Target, a beta-ketoacyl synthase-like N-terminal domain-containing protein from Pseudomonas: MLNNSTSPGFGHFQSDNTNKAPTLNFKIQDNRCDPLVSVALKALEGALSNTGESERSLQTAIFSVTDTGCQHHAKRVIDALATMRPRQAFFARGSAIMLSTYSSMAIGSHGPCLSMSGRGTAIALVLNLAKHFLTKGDCHRIILLCADQIDGALKASAVYFSSANTGEIDNLIEYSLDTDNVGLYAESIIQSFFSRENLV

Starting binder, a 78-residue minibinder: RRRRLERFQDEFAKEARNAGEDVFKIELGQGSKSITIDLSDSDDDSDSDSDSDADLSPEELFENLTDALIDVIDEFLD

The site combined a target strand, C113 to S117, with a neighboring helix bearing L125, L129 and F133. The binder's first strand paired with the target strand through the backbones of K25, E27 and G29. Its second helix laid F62, L65, L69, I70, I73 and L77 against the mostly hydrophobic surface alongside, while binder D74 bonded to target H132 and K136. Binder loop residues E21 and F24 sat near target T121.

No binding was measured; all structures and outcomes here came from a prediction model. Each mutant was built from and compared with the reference, the best design up to that point.

The Q30Y/S42V/E59K mutant was predicted to lose much of its affinity. None of these binder positions, in the first strand, a loop and the second helix respectively, had made steady contact with the target. The model could not place the mutant reliably, and the original contacts offered no explanation.

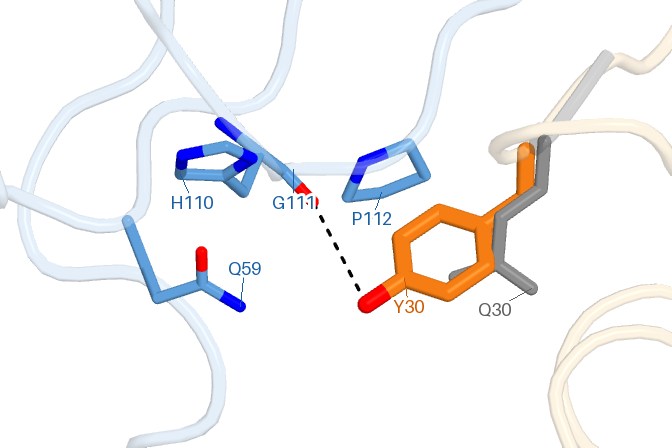
Q30Y near target Q59, H110, G111 and P112, with the old side chain gray, the new one orange and target residues blue. In every panel, a dashed line is a polar contact in that particular model; the discussion ignores those that don't recur across predictions.

Our calculations indicated that L69Y/L77I strongly disfavored complex formation. In the binder helix, L69 had rested on target M116 and L125, and L77 on target P112 and F133. No dependable binding mode emerged. Tyrosine may have brought a hydroxyl into a greasy patch, and the beta-branched isoleucine may have fitted the helix less well, but the effects could not be separated.

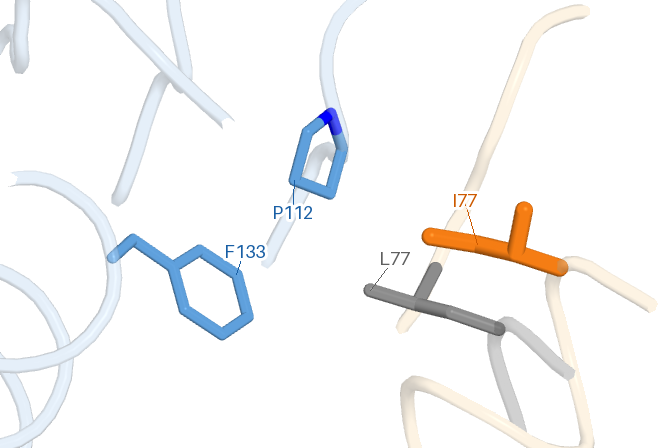
L77I with target P112 and F133.

Mutant L28A/L69F gave a large predicted affinity gain. Binder A28 still touched target L114, as the leucine had. F69 kept target M116 and L125 and added L114 and L129, bridging the target's strand and helix. Binder F24 also reached target M116, and Q30 gained a hydrogen bond to the target H110 backbone and contact with G111, while binder E27 and T66 each gave up a hydrogen bond. The ring plausibly filled the hydrophobic patch better, perhaps using room freed by alanine, though neither edit was tested alone. This mutant became the reference.

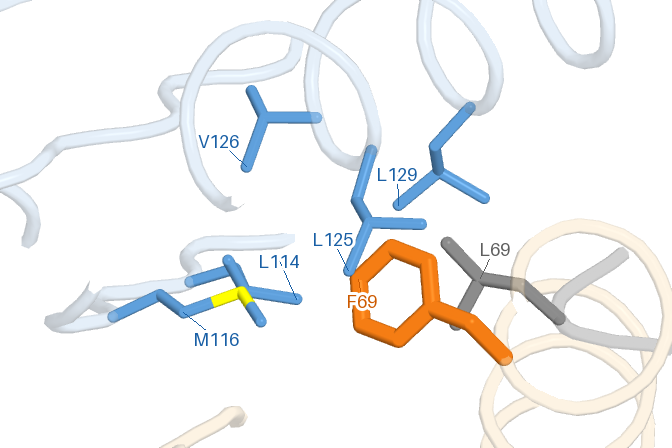
L69F among target L114, M116, L125, V126 and L129.

The I26V/Q30Y mutant was predicted to bind far more weakly. In the binder strand, I26 had covered target L114 and M116, while Q30 had bonded to the target H110 backbone and lain against G111 and P112. The new complex was too uncertain to interpret. Tyrosine at 30 had now featured in two large losses, making it a suspect.

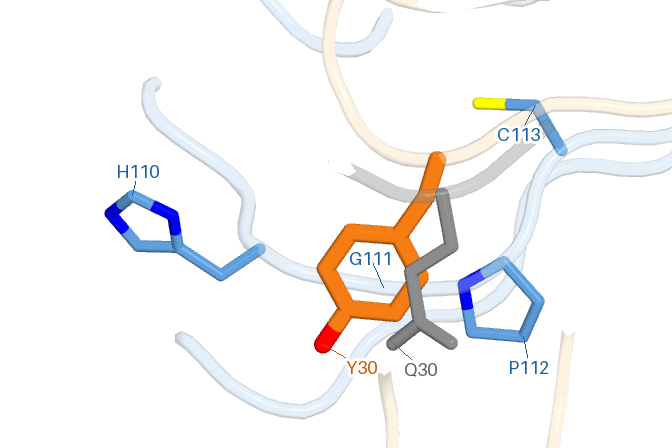
Q30Y beside target H110, G111, P112 and C113.

By our calculations, K25L/I26M/I70L strongly disfavored the complex. Binder K25 had held target S117 through backbone hydrogen bonds, I26 had contacted target L114 and M116, and I70 had met target L129 and H132. The model found no convincing arrangement. Leucine can make the same backbone bonds as lysine, so altered side-chain shape or strand preference seemed a likelier cause than missing bonding groups.

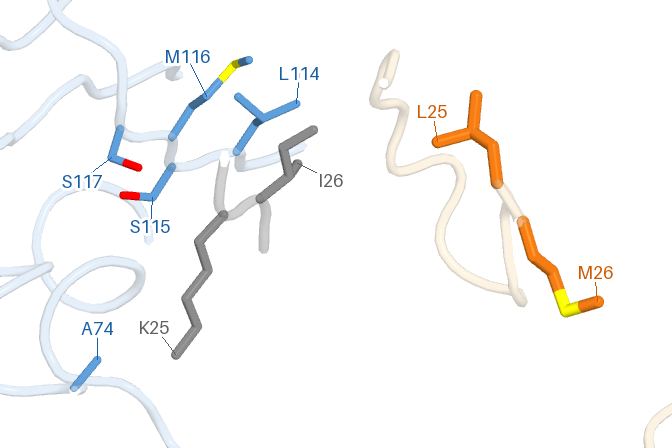
K25L and I26M laid onto the earlier design's pose, with target A74 and L114 to S117.

Mutant E21K/K25G/L65I showed a large predicted loss of affinity. Binder E21 had hydrogen-bonded to target T121, K25 had paired with target S117, and L65 had leaned on target L125. The mutant's position on the target was left unresolved. Charge reversal at 21, a flexible glycine in the pairing strand and beta-branching in the helix could each have contributed.

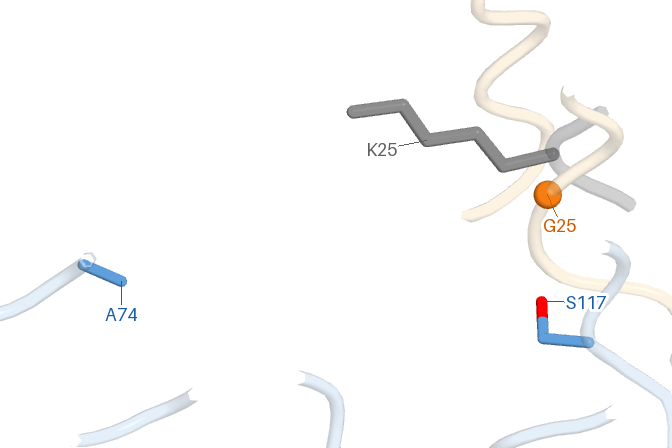
K25G with target A74 and S117.

The F24M/Q30L/F69Y mutant lost a great deal of predicted affinity. Binder F24 had touched target M116, T121 and L125, Q30 had bonded to the target H110 backbone, and F69 had sat among target L114, M116, L125 and L129. No trustworthy pose was obtained. Leucine could not make the glutamine's side-chain bond, and tyrosine at 69 again accompanied a loss, consistent with a cost for burying its hydroxyl.

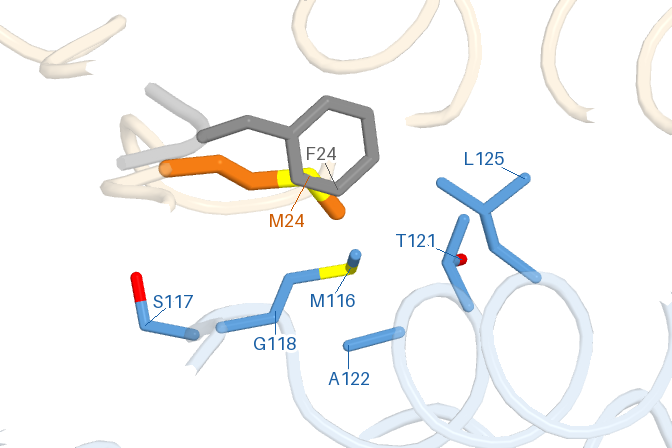
F24M near target M116, S117, G118, T121, A122 and L125.

The calculations indicated that F24L/S48A strongly disfavored complex formation. Where the binder's F24 ring had contacted target M116, T121 and L125, leucine only grazed S117. Binder E21 and F62 also stopped packing against target T121. Loop position 48 made no steady contact before or after, so the thinner packing around T121 was the visible explanation, although S48A could not be excluded.

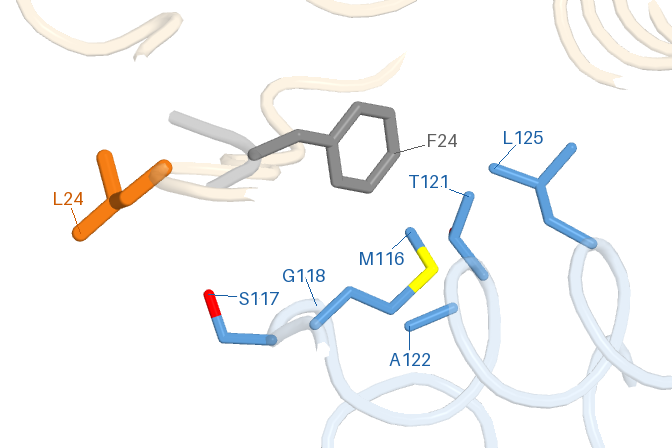
F24L near target M116, S117, G118, T121, A122 and L125.

For mutant E21D/F24E/L65A, the prediction was a large affinity loss. The edits shortened the binder side chain that had bonded to target T121, put a charge where F24 had met target M116 and L125, and trimmed L65, which had also touched L125. The model did not settle on a complex. Removing so much nonpolar cover from target L125 was a plausible reason.

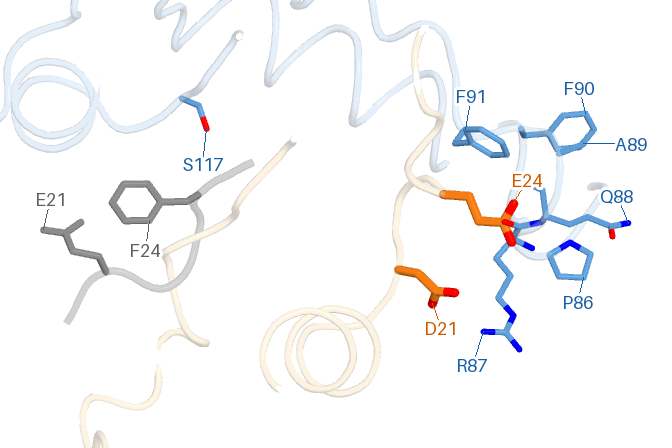
F24E and E21D laid onto the earlier design's pose, with target P86 to F91 and S117.

The G29K/Q30R/I73M mutant was predicted to lose affinity. Binder K29 kept the backbone pairing with target C113, and M73 contacted target L114 and L129 as isoleucine had. R30 traded the H110 bond and G111 contact for a hydrogen bond to target Q59 and a salt bridge with target D138. Binder I70 gained target N128, but F69 lost L114 and F62 lost T121. Exposed polar pairs compete with water, and these may not have repaid the lost packing.

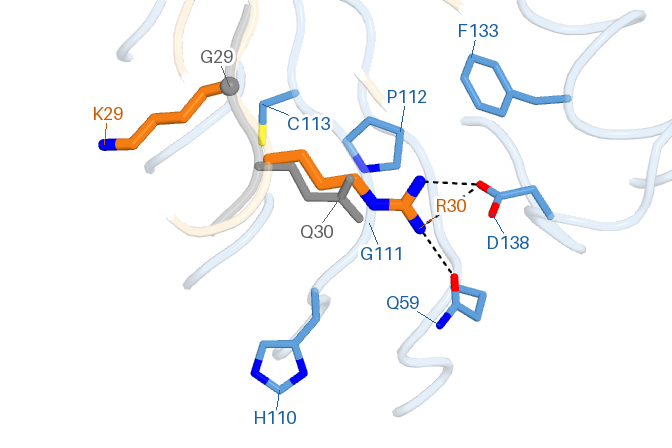
Q30R and G29K with target Q59, H110 to C113, F133 and D138.

Our calculations had E21Q/Q30Y/F69L strongly disfavoring the complex. The edits neutralized the binder's partner for target T121, replaced the glutamine bonded to target H110, and removed the ring spanning target L114, M116, L125 and L129. No reliable placement resulted. Both the return to leucine at 69 and the recurring tyrosine at 30 were credible causes.

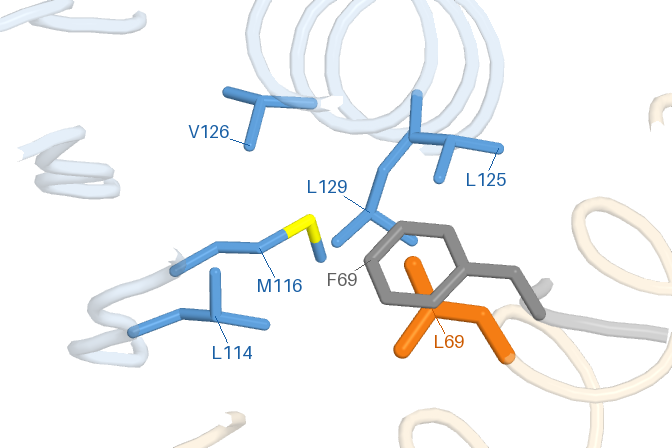
F69L among target L114, M116, L125, V126 and L129.

Mutant G29V/L77S produced a large drop in predicted affinity. Binder V29 preserved the pairing with target C113 and added contact with target I97. However, S77 merely brushed target F133, whereas leucine had covered both P112 and F133. Binder E21 and Q30 also lost packing against target T121 and G111, respectively. A small polar residue probably left the hydrophobic end of the site poorly covered.

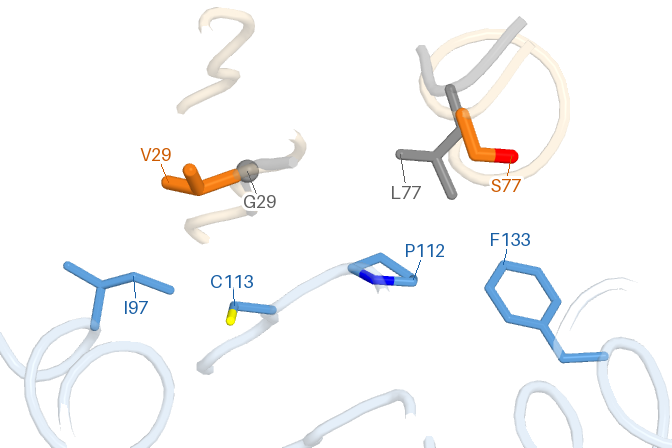
G29V and L77S with target I97, P112, C113 and F133.

The E21Y/F24M mutant was predicted to keep about the same affinity. Binder M24 withdrew from target M116, T121 and L125, retaining only a faint contact with S117. Y21 took over those three residues, added A122, and hydrogen-bonded to the target S117 backbone in place of T121, while binder K25 lost its bonds to S117. One aromatic ring apparently substituted for another. The reference was unchanged.

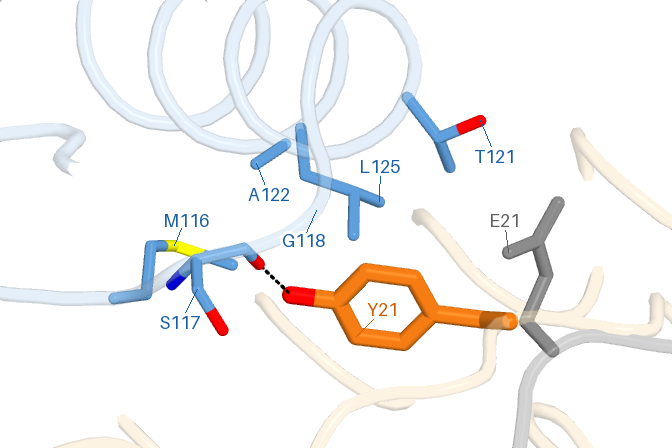
E21Y with target M116, S117, G118, T121, A122 and L125.

The calculations indicated that F24L/I26V/G29E favored complex formation. Binder L24 touched only target M116, V26 kept target L114 and M116, and E29 kept the backbone pairing with target C113. Binder K25 lost one bond to target S117, and Q30 lost its H110 bond and G111 contact. These contacts did not explain the gain. Valine and glutamate favor strands more than the residues they replaced, or at least fit them comfortably, so a steadier strand was one possibility. F24L and I26V had both appeared in earlier losses, suggesting that their neighbors mattered. All three edits were carried into the new reference.

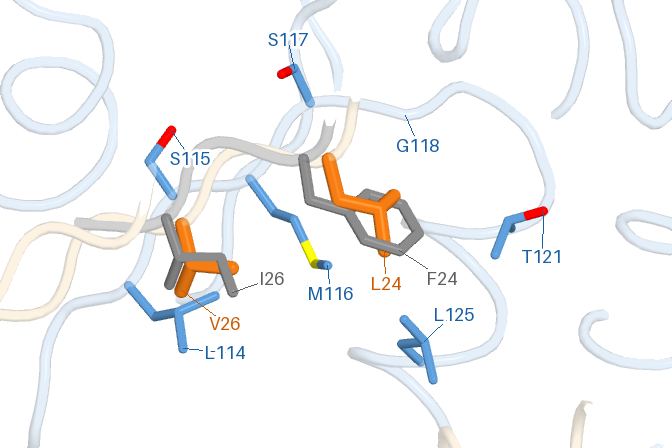
F24L and I26V with target L114 to G118, T121 and L125.

Mutant E29Q/F69W/L77Y gave a large predicted affinity loss. Binder Q29 still paired with target C113. W69 exchanged target V126 for L114 and hydrogen-bonded to the L125 backbone, while Y77 kept target P112 and F133 and bonded to the C113 backbone. Binder V23 and K25 gained bonds to target S117, but E21 left T121 entirely. The added bonds did not translate into a better prediction; the larger rings may have shifted the binder, and the lost charge at 29 may also have mattered.

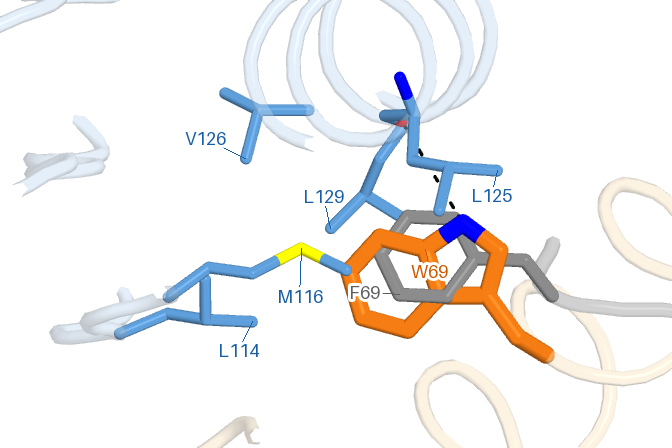
F69W among target L114, M116, L125, V126 and L129.

The Q30Y/T66V mutant was predicted to lose much of its affinity. Binder Q30 had only skimmed target H110, G111 and P112, while T66 had rested against target N128. The model gave no credible complex. Valine removed a hydroxyl beside a polar target residue, and tyrosine at 30 once more accompanied a large loss, though it was never tested alone.

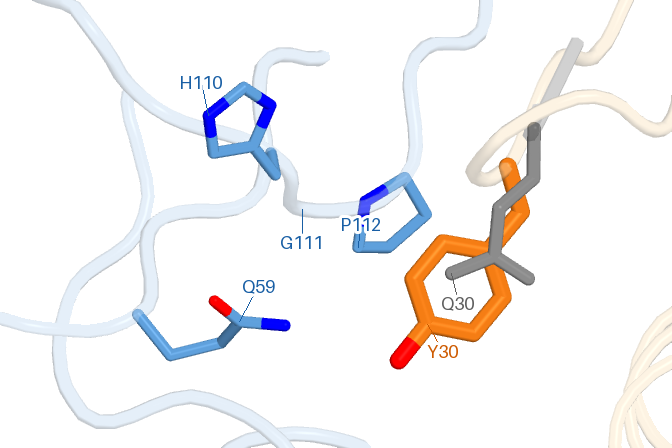
Q30Y near target Q59, H110, G111 and P112.

The best design carried F24L, I26V, A28 from L28A, G29E and L69F. Its predicted binding was far better than the start's, with a confidently modelled interface.

Final binder: RRRRLERFQDEFAKEARNAGEDVLKVEAEQGSKSITIDLSDSDDDSDSDSDSDADLSPEELFENLTDAFIDVIDEFLD

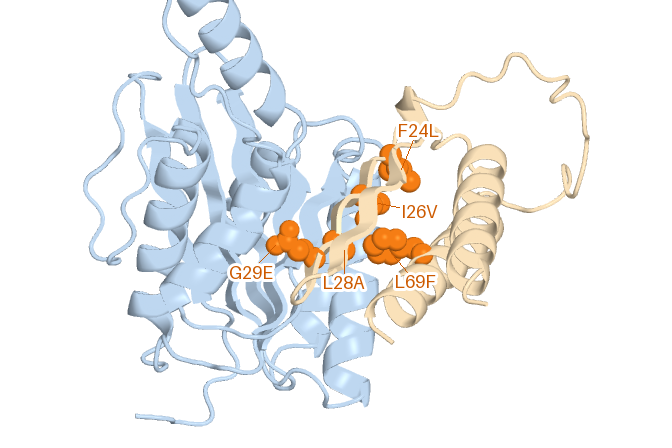
The final complex, with the target pale blue, the binder pale orange and side chains that differ from the start as orange spheres.

Overall, the predictions favored a binder strand pairing through positions 25, 27 and 29 with target S117, S115 and C113, with compact nonpolar side chains at 26 and 28 over target L114 and M116. Glutamate at 29 and leucine at 24 were favored in combination with valine at 26. On the binder helix, they favored phenylalanine at 69 between target M116, L125, V126 and L129, flanked by hydrophobic F62, L65, I70 and I73, with leucine at 77 covering target P112 and F133. The best design also kept polar contacts at the edges, from binder E21 to target T121 and from binder D74 to target H132 and K136.

The predictions disfavored mutants with tyrosine at 30, tyrosine or tryptophan at 69, glycine at 25, a charge at 24, or any tested replacement of L77. Because edits always came in groups, these remained associations. Close nonpolar fit along a well-paired strand appeared to count for more than extra hydrogen bonds or salt bridges.